Changing a minibinder against Solibacillus lysozyme, round by round

The target is lysozyme from Solibacillus: MRKSLKQRHSFYLSNKENEHASAIFNYVKIPLTQNQFDALASFCYNIGANVLAKDPTLTRFINAKDWANVTRVMQLYKKASGKVLKGLVDRRKDEISLFLNGLEEEKVYSSGVLKAEHEETRSSAARRKIIVEAAIAAGYNKIWREKLKEGTITADDVDALAAGTLVKIHKG

The starting minibinder is: MSKKLKKPLKKLLEEFIKGFKKFEKNGSSTSKIEVGGFELSKQELRNMMIIQFSKELLKEKKNQ

Computed backbone of the complex, before any changes:
């Protein structure tokens, strides 16, 4: 038996009136899963409702969907009175586990999420154009612009141009 | 390519070079490394680098 997405959204919205939920709504501009919201709310409750204001780096990572850096920064909040406390370390681990829970399919399929992002990067008309123009600006032959226009460029070509352009930029 | 774009792209590549060097240190042809809680092959690391490259390019276009 499955609860509707509408019911999950309603529960999410019903939490927006408390101080910690308000802070999340004020500073986090992307949609969160219910697990992500609950984990951040627990974190803000423990650290203080103003943590997202005081740590703009954490807030930027959240809004960038940079989950690896979000969880890394959350782990840093493990001290009281300058001393690392096991209880805080354990609480952070539980909050991070919750934050990532429901992303288990994405973690097991990190290559699946990576695969989808990679396919978008090398197949999207907008991404191909930006990569080809950057490659030409870095010294690749202008024929790649014609290959892009004619549709004879392949996804593997786009990968090679992107990787090669980074190498050219690094060496130059 | 502008110096404004070159600097972040050089920084991006430097971070990924650190990851590629881990495969060299292991001396094994079949290793994976941990990045952001994921175990990645050398090819997956390369693909992640390509993704981030395109994101940096898009970010610069939006800022123009």
């Amino acid at each position: 038996m499955r609860k509707s997405l509408k019911q999950r959204h309603s529960f999410y919205l019903s939490n927006k009136e408390n101080e910690h939920a308000s802070a999340i709504f004020n500073y986090v501009k992307i949609p969160l899963t219910q697990n992500q919201f609950d984990a951040l709310a627990s974190f803000c409750y423990n650290i203080g409702a103003n943590v997202l204001a005081k740590d703009p780096t954490l807030t930027r990572f959240i809004n960038a969907k940079d989950w690896a850096n979000v969880t890394r920064v959350m782990q840093l909040y493990k001290k009281a009175s300058g001393k690392v406390l096991k209880g805080l370390v354990d609480r952070r681990k539980d909050e991070i586990s919750l934050f990532l829970n429901g992303l288990e399919e994405e973690k097991v399929y990190s290559s699946g999420v990576l695969k989808a992002e990679h396919e978008e990067t090398r197949s999207s008309a907008a991404r191909r154009k930006i990569i080809v123009e950057a490659a030409i600006a870095a010294g690749y032959n202008k024929i790649w612009r014609e290959k892009l226009k004619e549709g004879t460029i392949t996804a593997d070509d786009v990968d090679a141009l992107a990787a090669g352009t980074l190498v050219k930029i690094h060496k130059g | 390519m502008s110096k404004k774009l070159k600097k972040p792209l050089k920084k991006l590549l430097e971070e990924f070079i650190k990851g590629f060097k881990k495969f060299e240190k292991n001396g094994s042809s079949t290793s994976k490394i941990e990045v952001g809680g994921f175990e990645l092959s050398k090819q997956e690391l390369r693909n992640m680098m390509i993704i981030q490259f395109s994101k940096e390019l898009l970010k610069e276009k939006k800022n123009q």

Every structure and every effect on binding described here is computed, not measured.

Round 1 gives the binder phenylalanine in place of Glu14, leucine in place of Phe38, tyrosine in place of Glu44 and phenylalanine in place of Lys61. Glu14 and Phe38 graze the target's His170 and Ser110 respectively, while Glu44 rests on its Leu114 and Lys61 on its Ile130. Computed binding goes down sharply. The variant cannot be placed reliably on the target, so no new contacts explain the loss, and the starting design remains the current lead.

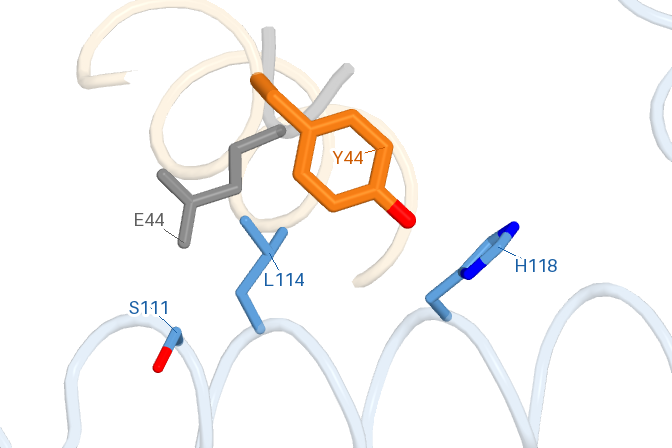
Tyrosine (orange) in place of Glu44 (gray), overlaid on the earlier pose, with target Ser111, Leu114 and His118 in blue. Here and below, any dashes link polar atoms that lie close in one sampled model; the discussion ignores those that don't recur across predictions.

Round 2 puts phenylalanine in place of Lys6, tyrosine in place of Leu9, arginine in place of Lys10 and asparagine in place of Leu40. The first three, on the binder's first helix, gather around target Ile169, and Leu40 brushes target Leu114. The set is computed to be very unfavorable. No dependable pose emerges, though two new rings may crowd the helix against Ile169.

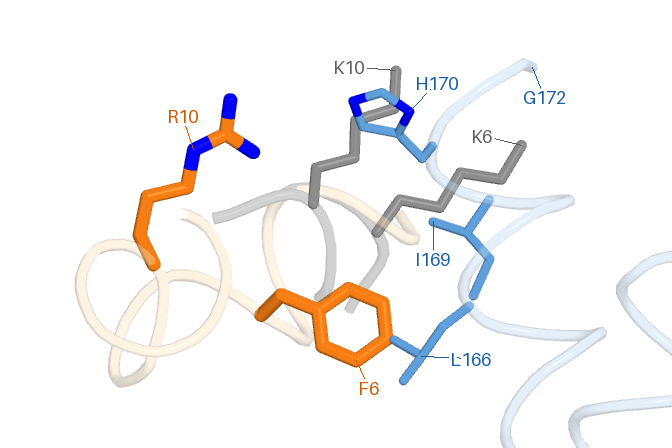
Arginine at 10 and phenylalanine at 6, overlaid on the earlier pose near target Leu166, Ile169 and His170.

Round 3 tries arginine in place of Lys6, phenylalanine in place of Leu13, serine in place of Gly37 and leucine in place of Glu44. On the target, Lys6 meets Ile169, Leu13 meets Leu166 and His170, and Glu44 meets Leu114; the loop residue Gly37 has no lasting partner. Computed binding falls a long way, and with the pose uncertain, the cause stays open.

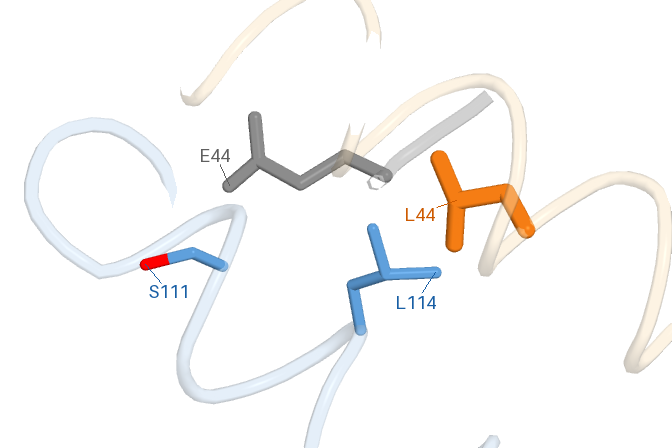
Leucine in place of Glu44, overlaid on the earlier pose beside target Ser111 and Leu114.

Round 4 places isoleucine at the binder's Leu9, Leu12 and Met48, with methionine in place of Glu44. Leu9 lies against target Leu166 and Ile169, and Leu12 skims Leu166. Glu44 and, more faintly, Met48 touch target Leu114. Computed binding goes down, leaving no trustworthy pose. Isoleucine branches close to the backbone and suits a helix less well than leucine or methionine, which may contribute.

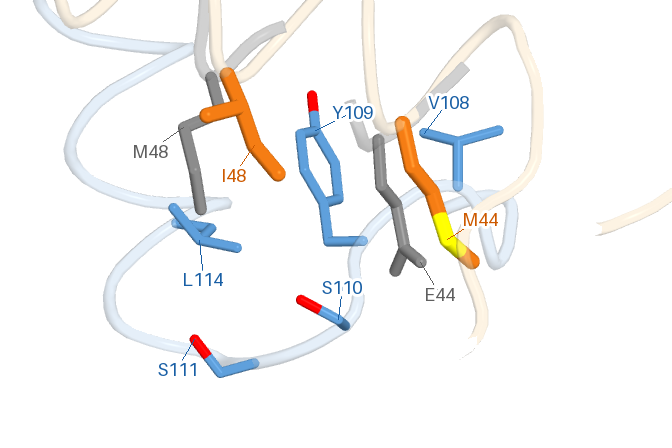
Methionine at 44 and isoleucine at 48, with target Tyr109, Ser110, Ser111 and Leu114.

Round 5 brings phenylalanine in place of both Leu9 and Glu44, aspartate in place of Leu40 and tyrosine in place of Met49. Leu9 and Met49 reach target Leu166 from different helices, while Leu40 and Glu44 lie by target Leu114. The combination is computed to be strongly unfavorable. Its placement is unresolved, but bulkier side chains could be competing for room around Leu166.

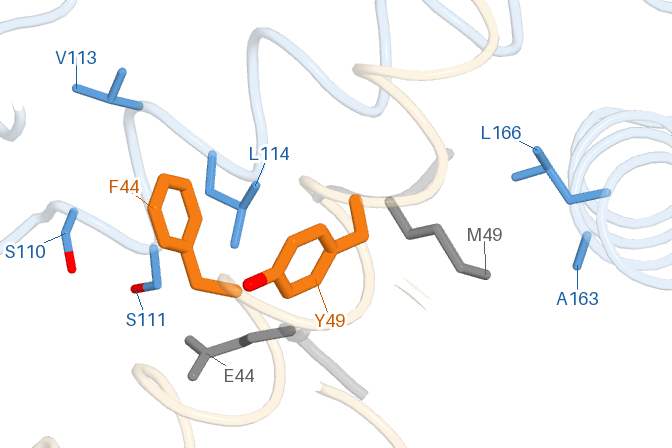
Phenylalanine at 44 and tyrosine at 49, overlaid on the earlier pose with target Ser111, Leu114, Ala163 and Leu166.

Round 6 has phenylalanine in place of both Leu12 and Arg46, serine in place of Leu13 and lysine in place of Glu44. Leu13 covers target Leu166 and His170, with Leu12 at the edge of that patch. Glu44 rests on target Leu114, and Arg46 just reaches target Asp159, Ala160 and Ala163. Computed binding drops steeply, with no clear pose. Serine would give up nonpolar surface, but the altered charges could matter as much.

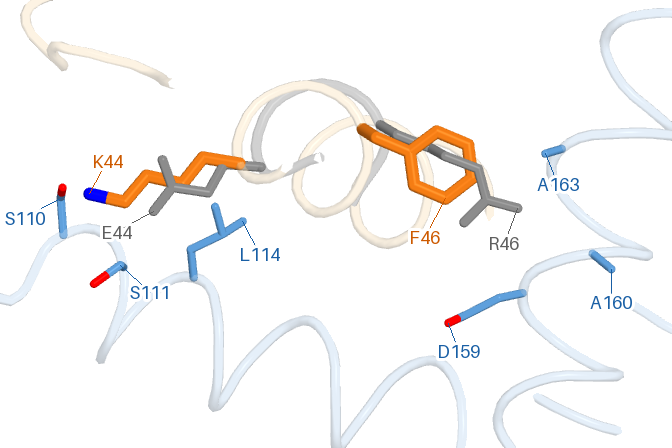
Lysine at 44 and phenylalanine at 46, overlaid on the earlier pose with target Leu114, Asp159, Ala160 and Ala163.

Round 7 makes a single change on the binder's second helix, tyrosine in place of Ser54. The serine forms a hydrogen bond with target Arg127. Computed binding goes up by a large margin, and this variant becomes the current lead.

Tyr54 trades that hydrogen bond for packing against target Thr121, Arg127 and Ile130. The likely gain is that its broad ring covers surface a serine is too short to reach, while its hydroxyl suits partly polar surroundings. Elsewhere, Leu12 settles onto target Leu166, Leu13 reaches target Val167 and Glu44 forms a hydrogen bond with target Ser111. Lys55 loses its salt bridge to target Glu117, and Leu58 leaves target Arg127 and Ile130, so those contacts appear expendable.

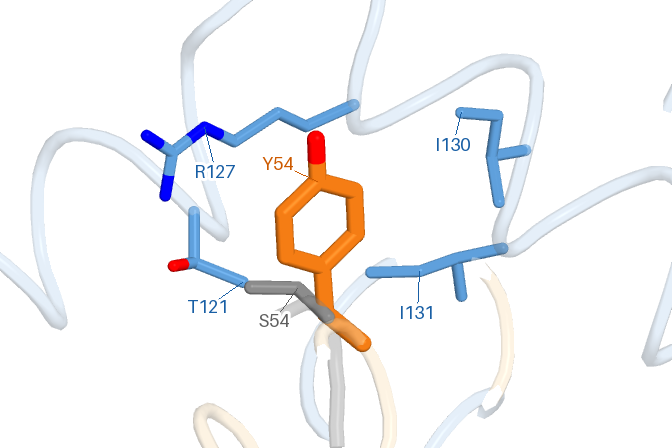
Tyrosine in place of Ser54, with target Thr121, Arg127, Ile130 and Ile131.

Round 8, built on the Tyr54 design, tests phenylalanine in place of Leu57, which sits a helical turn away among target Ile130, Ile131 and Ala134. The change is computed to be very unfavorable. Although there is no reliable pose to inspect, both side chains are hydrophobic, so shape is the probable issue: a rigid ring may not fit where leucine does.

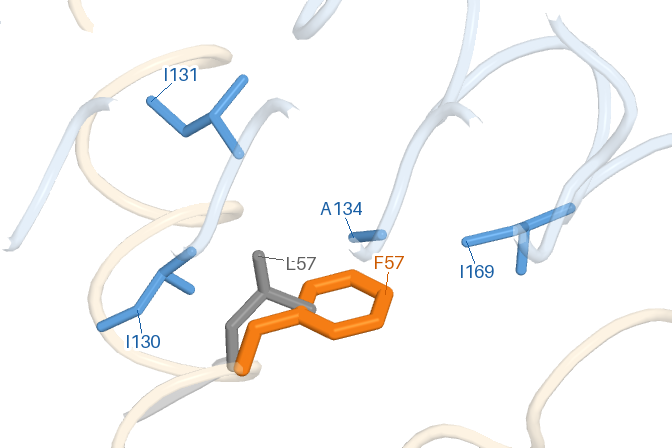
Phenylalanine in place of Leu57, with target Ile130, Ile131, Ala134 and Ile169.

Round 9 combines phenylalanine in place of Leu9, valine in place of Ile17, methionine in place of Phe53 and arginine in place of Tyr54. Leu9 touches target Leu166 and Ile169, and Ile17 grazes target His170. Phe53 nestles among target Ile131, Ala162, Thr165 and Leu166, beside the patch Tyr54 covers. Computed binding goes far down, and the pose is undetermined. Losing two adjacent rings is a plausible cause, though it cannot be separated from the other changes.

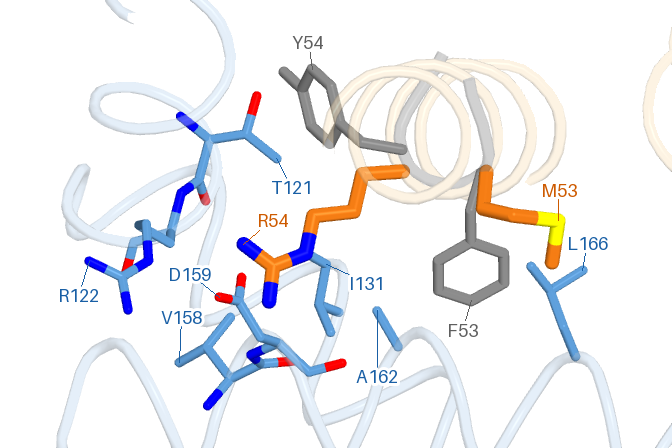
Arginine at 54 and methionine at 53, overlaid on the earlier pose with target Thr121, Ile131, Ala162 and Leu166.

Round 10 takes tyrosine in place of Leu9 on its own, at the contact with target Leu166 and Ile169. The result is a large fall in computed binding, without a settled pose. These target side chains are purely nonpolar, and they may offer neither room for the ring nor a partner for its hydroxyl.

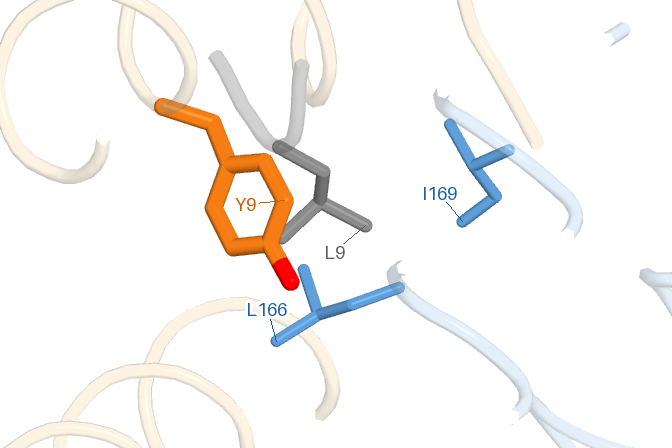
Tyrosine in place of Leu9, overlaid on the earlier pose beside target Leu166 and Ile169.

Round 11 introduces alanine in place of Lys6, glutamate in place of Leu9, phenylalanine in place of Leu13 and proline in place of Glu44. Together the first three cover target Leu166, Val167, Ile169 and His170, while Glu44 engages target Ser111 and Leu114. Computed binding goes down heavily. No contacts can be read with confidence, but a charge on a nonpolar patch and a proline in a helix are both potential liabilities.

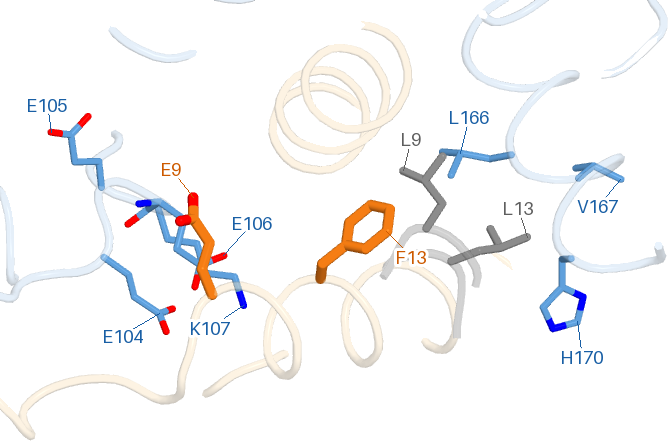
Phenylalanine at 13 and glutamate at 9, overlaid on the earlier pose with target Leu166, Val167 and His170.

Round 12 uses arginine in place of Leu13, threonine in place of Ile17, valine in place of Arg46 and histidine in place of Phe53. Leu13 and Phe53 both press on target Leu166, whereas Ile17 only skims target His170 and Arg46 the area around target Asp159. These changes are computed to be highly unfavorable. The binder's position is unclear; making Leu166's partners more polar may weaken the hydrophobic center of the interface.

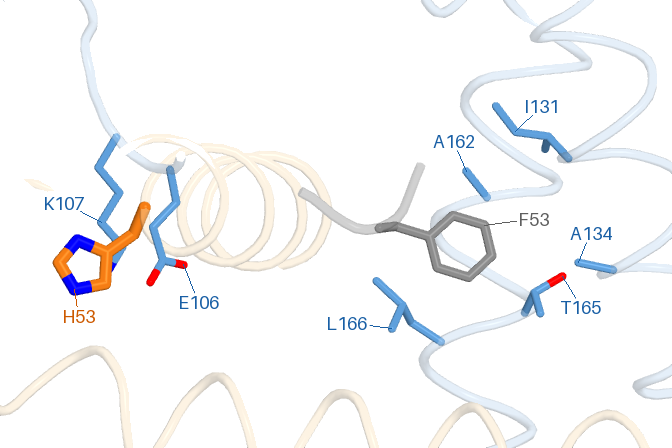
Histidine in place of Phe53, overlaid on the earlier pose with target Ile131, Ala162, Thr165 and Leu166.

Round 13 puts tyrosine in place of Met1, histidine in place of Ile51, asparagine in place of Lys55 and methionine in place of Leu57. On the target, Met1 contacts Ala134 and Ile169, Ile51 contacts Glu117 and His118, Lys55 brushes Tyr109 and Glu117, and Leu57 meets Ile130, Ile131 and Ala134. Computed binding declines greatly. Several packing residues change together, and without a credible pose none can be singled out.

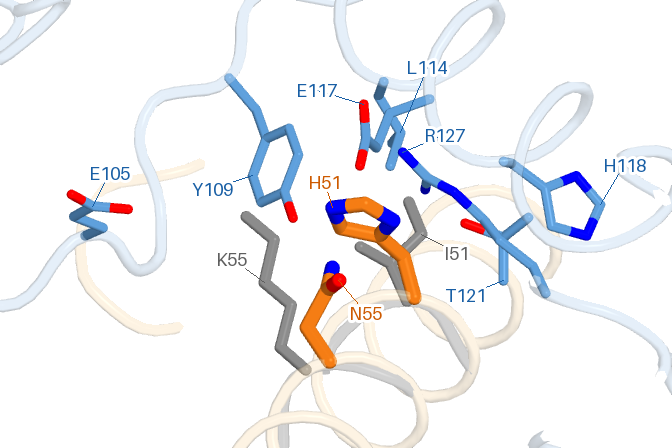
Histidine at 51 and asparagine at 55, overlaid on the earlier pose with target Tyr109, Glu117 and His118.

Round 14 tries isoleucine in place of Phe38, a strand residue that leans on target Tyr109 in the current lead. Computed binding is essentially unchanged, and Phe38 stays. Ile38 still contacts Tyr109, although Glu44 loses its hydrogen bond to target Ser111. Apparently neither the ring nor that bond is essential.

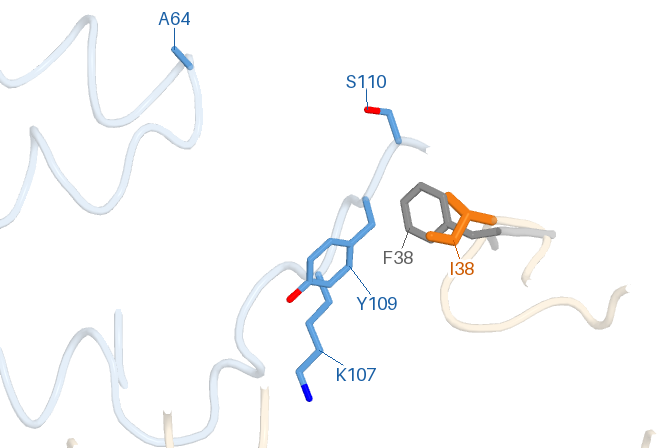
Isoleucine in place of Phe38, with target Lys107, Tyr109 and Ser110.

Round 15 sets methionine in place of Leu9, opposite target Leu166 and Ile169. The change is computed to be strongly unfavorable and yields no firm pose. Methionine is nonpolar and close to leucine in size, but unbranched and more flexible, which suggests that this site depends on leucine's particular shape.

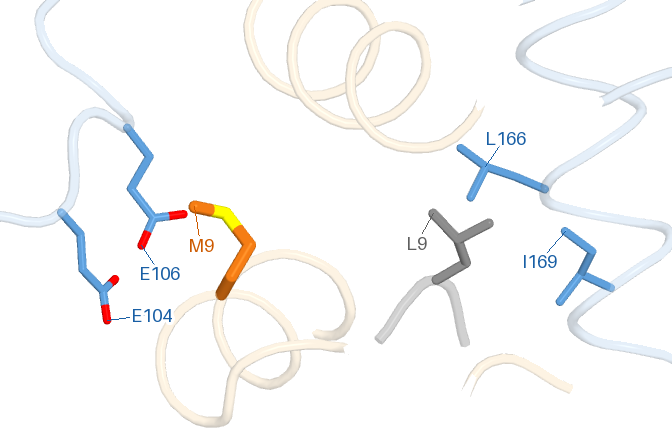
Methionine in place of Leu9, with target Leu166 and Ile169.

Round 16 tests threonine in place of Phe53, whose ring lies among target Ile131, Ala162, Thr165 and Leu166. Computed binding goes down sharply. The new contacts are unknown, but a small, partly polar side chain would probably leave much of this surface uncovered.

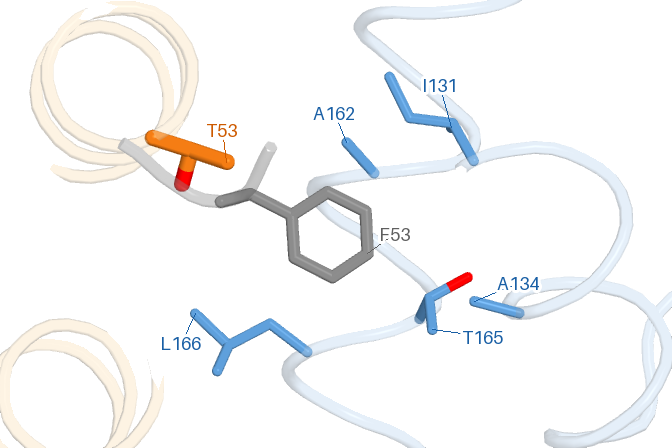
Threonine in place of Phe53, with target Ile131, Ala162, Thr165 and Leu166.

Round 17 combines tyrosine in place of Leu13, proline in place of Ser29, arginine in place of Lys32 and asparagine in place of Ser41. Leu13 touches target Leu166, Val167 and His170; the others are loop residues with no consistent target contact. Computed binding goes up, and all four changes join Tyr54 in the current lead.

The binder shifts on the target. Tyr13 keeps the leucine's partners, Arg32 reaches target Lys107, Phe38 gains target Ser111, and Glu44 comes off target Leu114. A tyrosine may suit a site where nonpolar side chains border a histidine, and proline may stiffen the loop. Arg32 and Lys107 are both positive, so their contact is not a salt bridge. Because the changes arrive together, the gain belongs to the set.

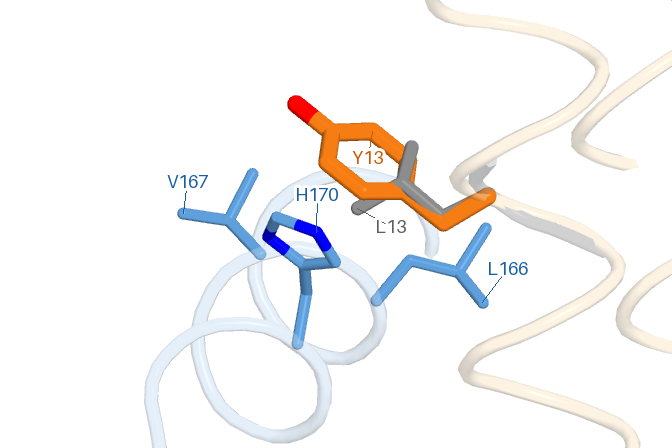
Tyrosine in place of Leu13, with the old binder overlaid on the new pose beside target Leu166, Val167 and His170.

Round 18 puts valine in place of Ile51, which rests against target Glu117 and His118. Computed binding holds about level, and the current lead keeps Ile51. Valine reaches the same partners, so isoleucine's extra carbon seems to add little.

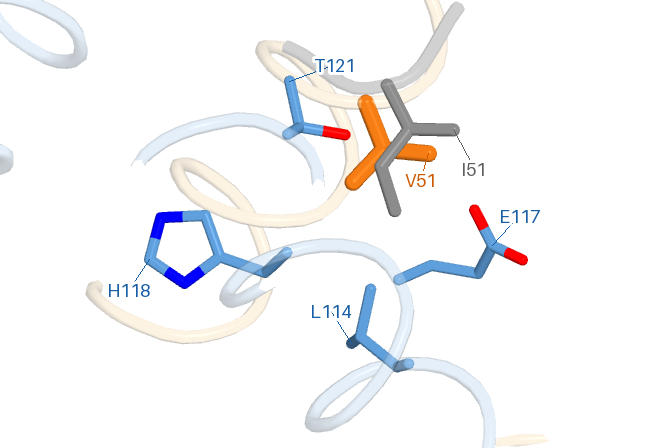
Valine in place of Ile51, with target Leu114, Glu117, His118 and Thr121.

Round 19 brings glutamate in place of Lys6, phenylalanine in place of Leu12, glutamine in place of Lys25 and leucine in place of Phe53. Lys6 touches target Ile169, Leu12 and Phe53 share target Leu166, and Lys25 has no regular partner. The variant is computed to be very unfavorable and is set aside. It has no dependable pose, but the loss fits a need for the ring at 53, without ruling out the other changes.

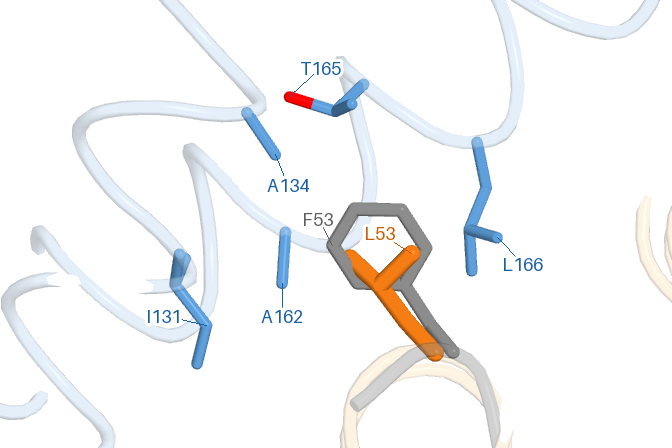
Leucine in place of Phe53, with target Ile131, Ala162, Thr165 and Leu166.

The best design overall comes from round 17 and carries Tyr13, Pro29, Arg32, Asn41 and Tyr54. Its computed binding is far above that of the start, and its interface is predicted with confidence.

Its sequence is: MSKKLKKPLKKLYEEFIKGFKKFEKNGSPTSRIEVGGFELNKQELRNMMIIQFYKELLKEKKNQ

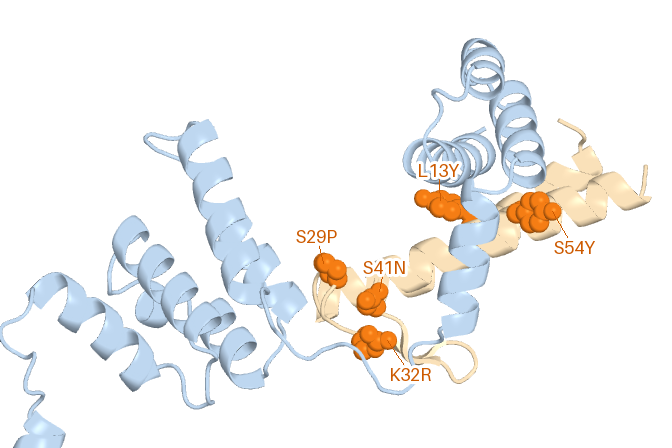
The whole final complex, with the target pale blue, the binder pale orange and side chains that differ from the start as orange spheres.

The predictions favor a binder whose two helices fit closely over the target's largely nonpolar surface at Ile130, Ile131, Ala134, Ala162, Leu166 and Ile169. The binder's Leu9, Phe53 and Leu57 appear to carry that interface, since a single change at any of them sharply lowers computed binding. The clearest predicted gain is tyrosine at 54, which extends the packing over target Thr121, Arg127 and Ile130. Tyrosine at 13, facing target Leu166, Val167 and His170, is favored in company with the three loop changes. There is some freedom at binder position 38, which takes phenylalanine or isoleucine, and at 51, which takes isoleucine or valine.

The predictions argue against tyrosine or even methionine at 9, phenylalanine at 57 and a small polar residue at 53. Every variant that replaces the binder's Glu44 also fares worse, but always alongside other changes, so its importance is unsettled. Overall, the predictions favor preserving the shapes of the central hydrophobic side chains and adding bulk where, as at 54, a short residue leaves nearby target surface within reach.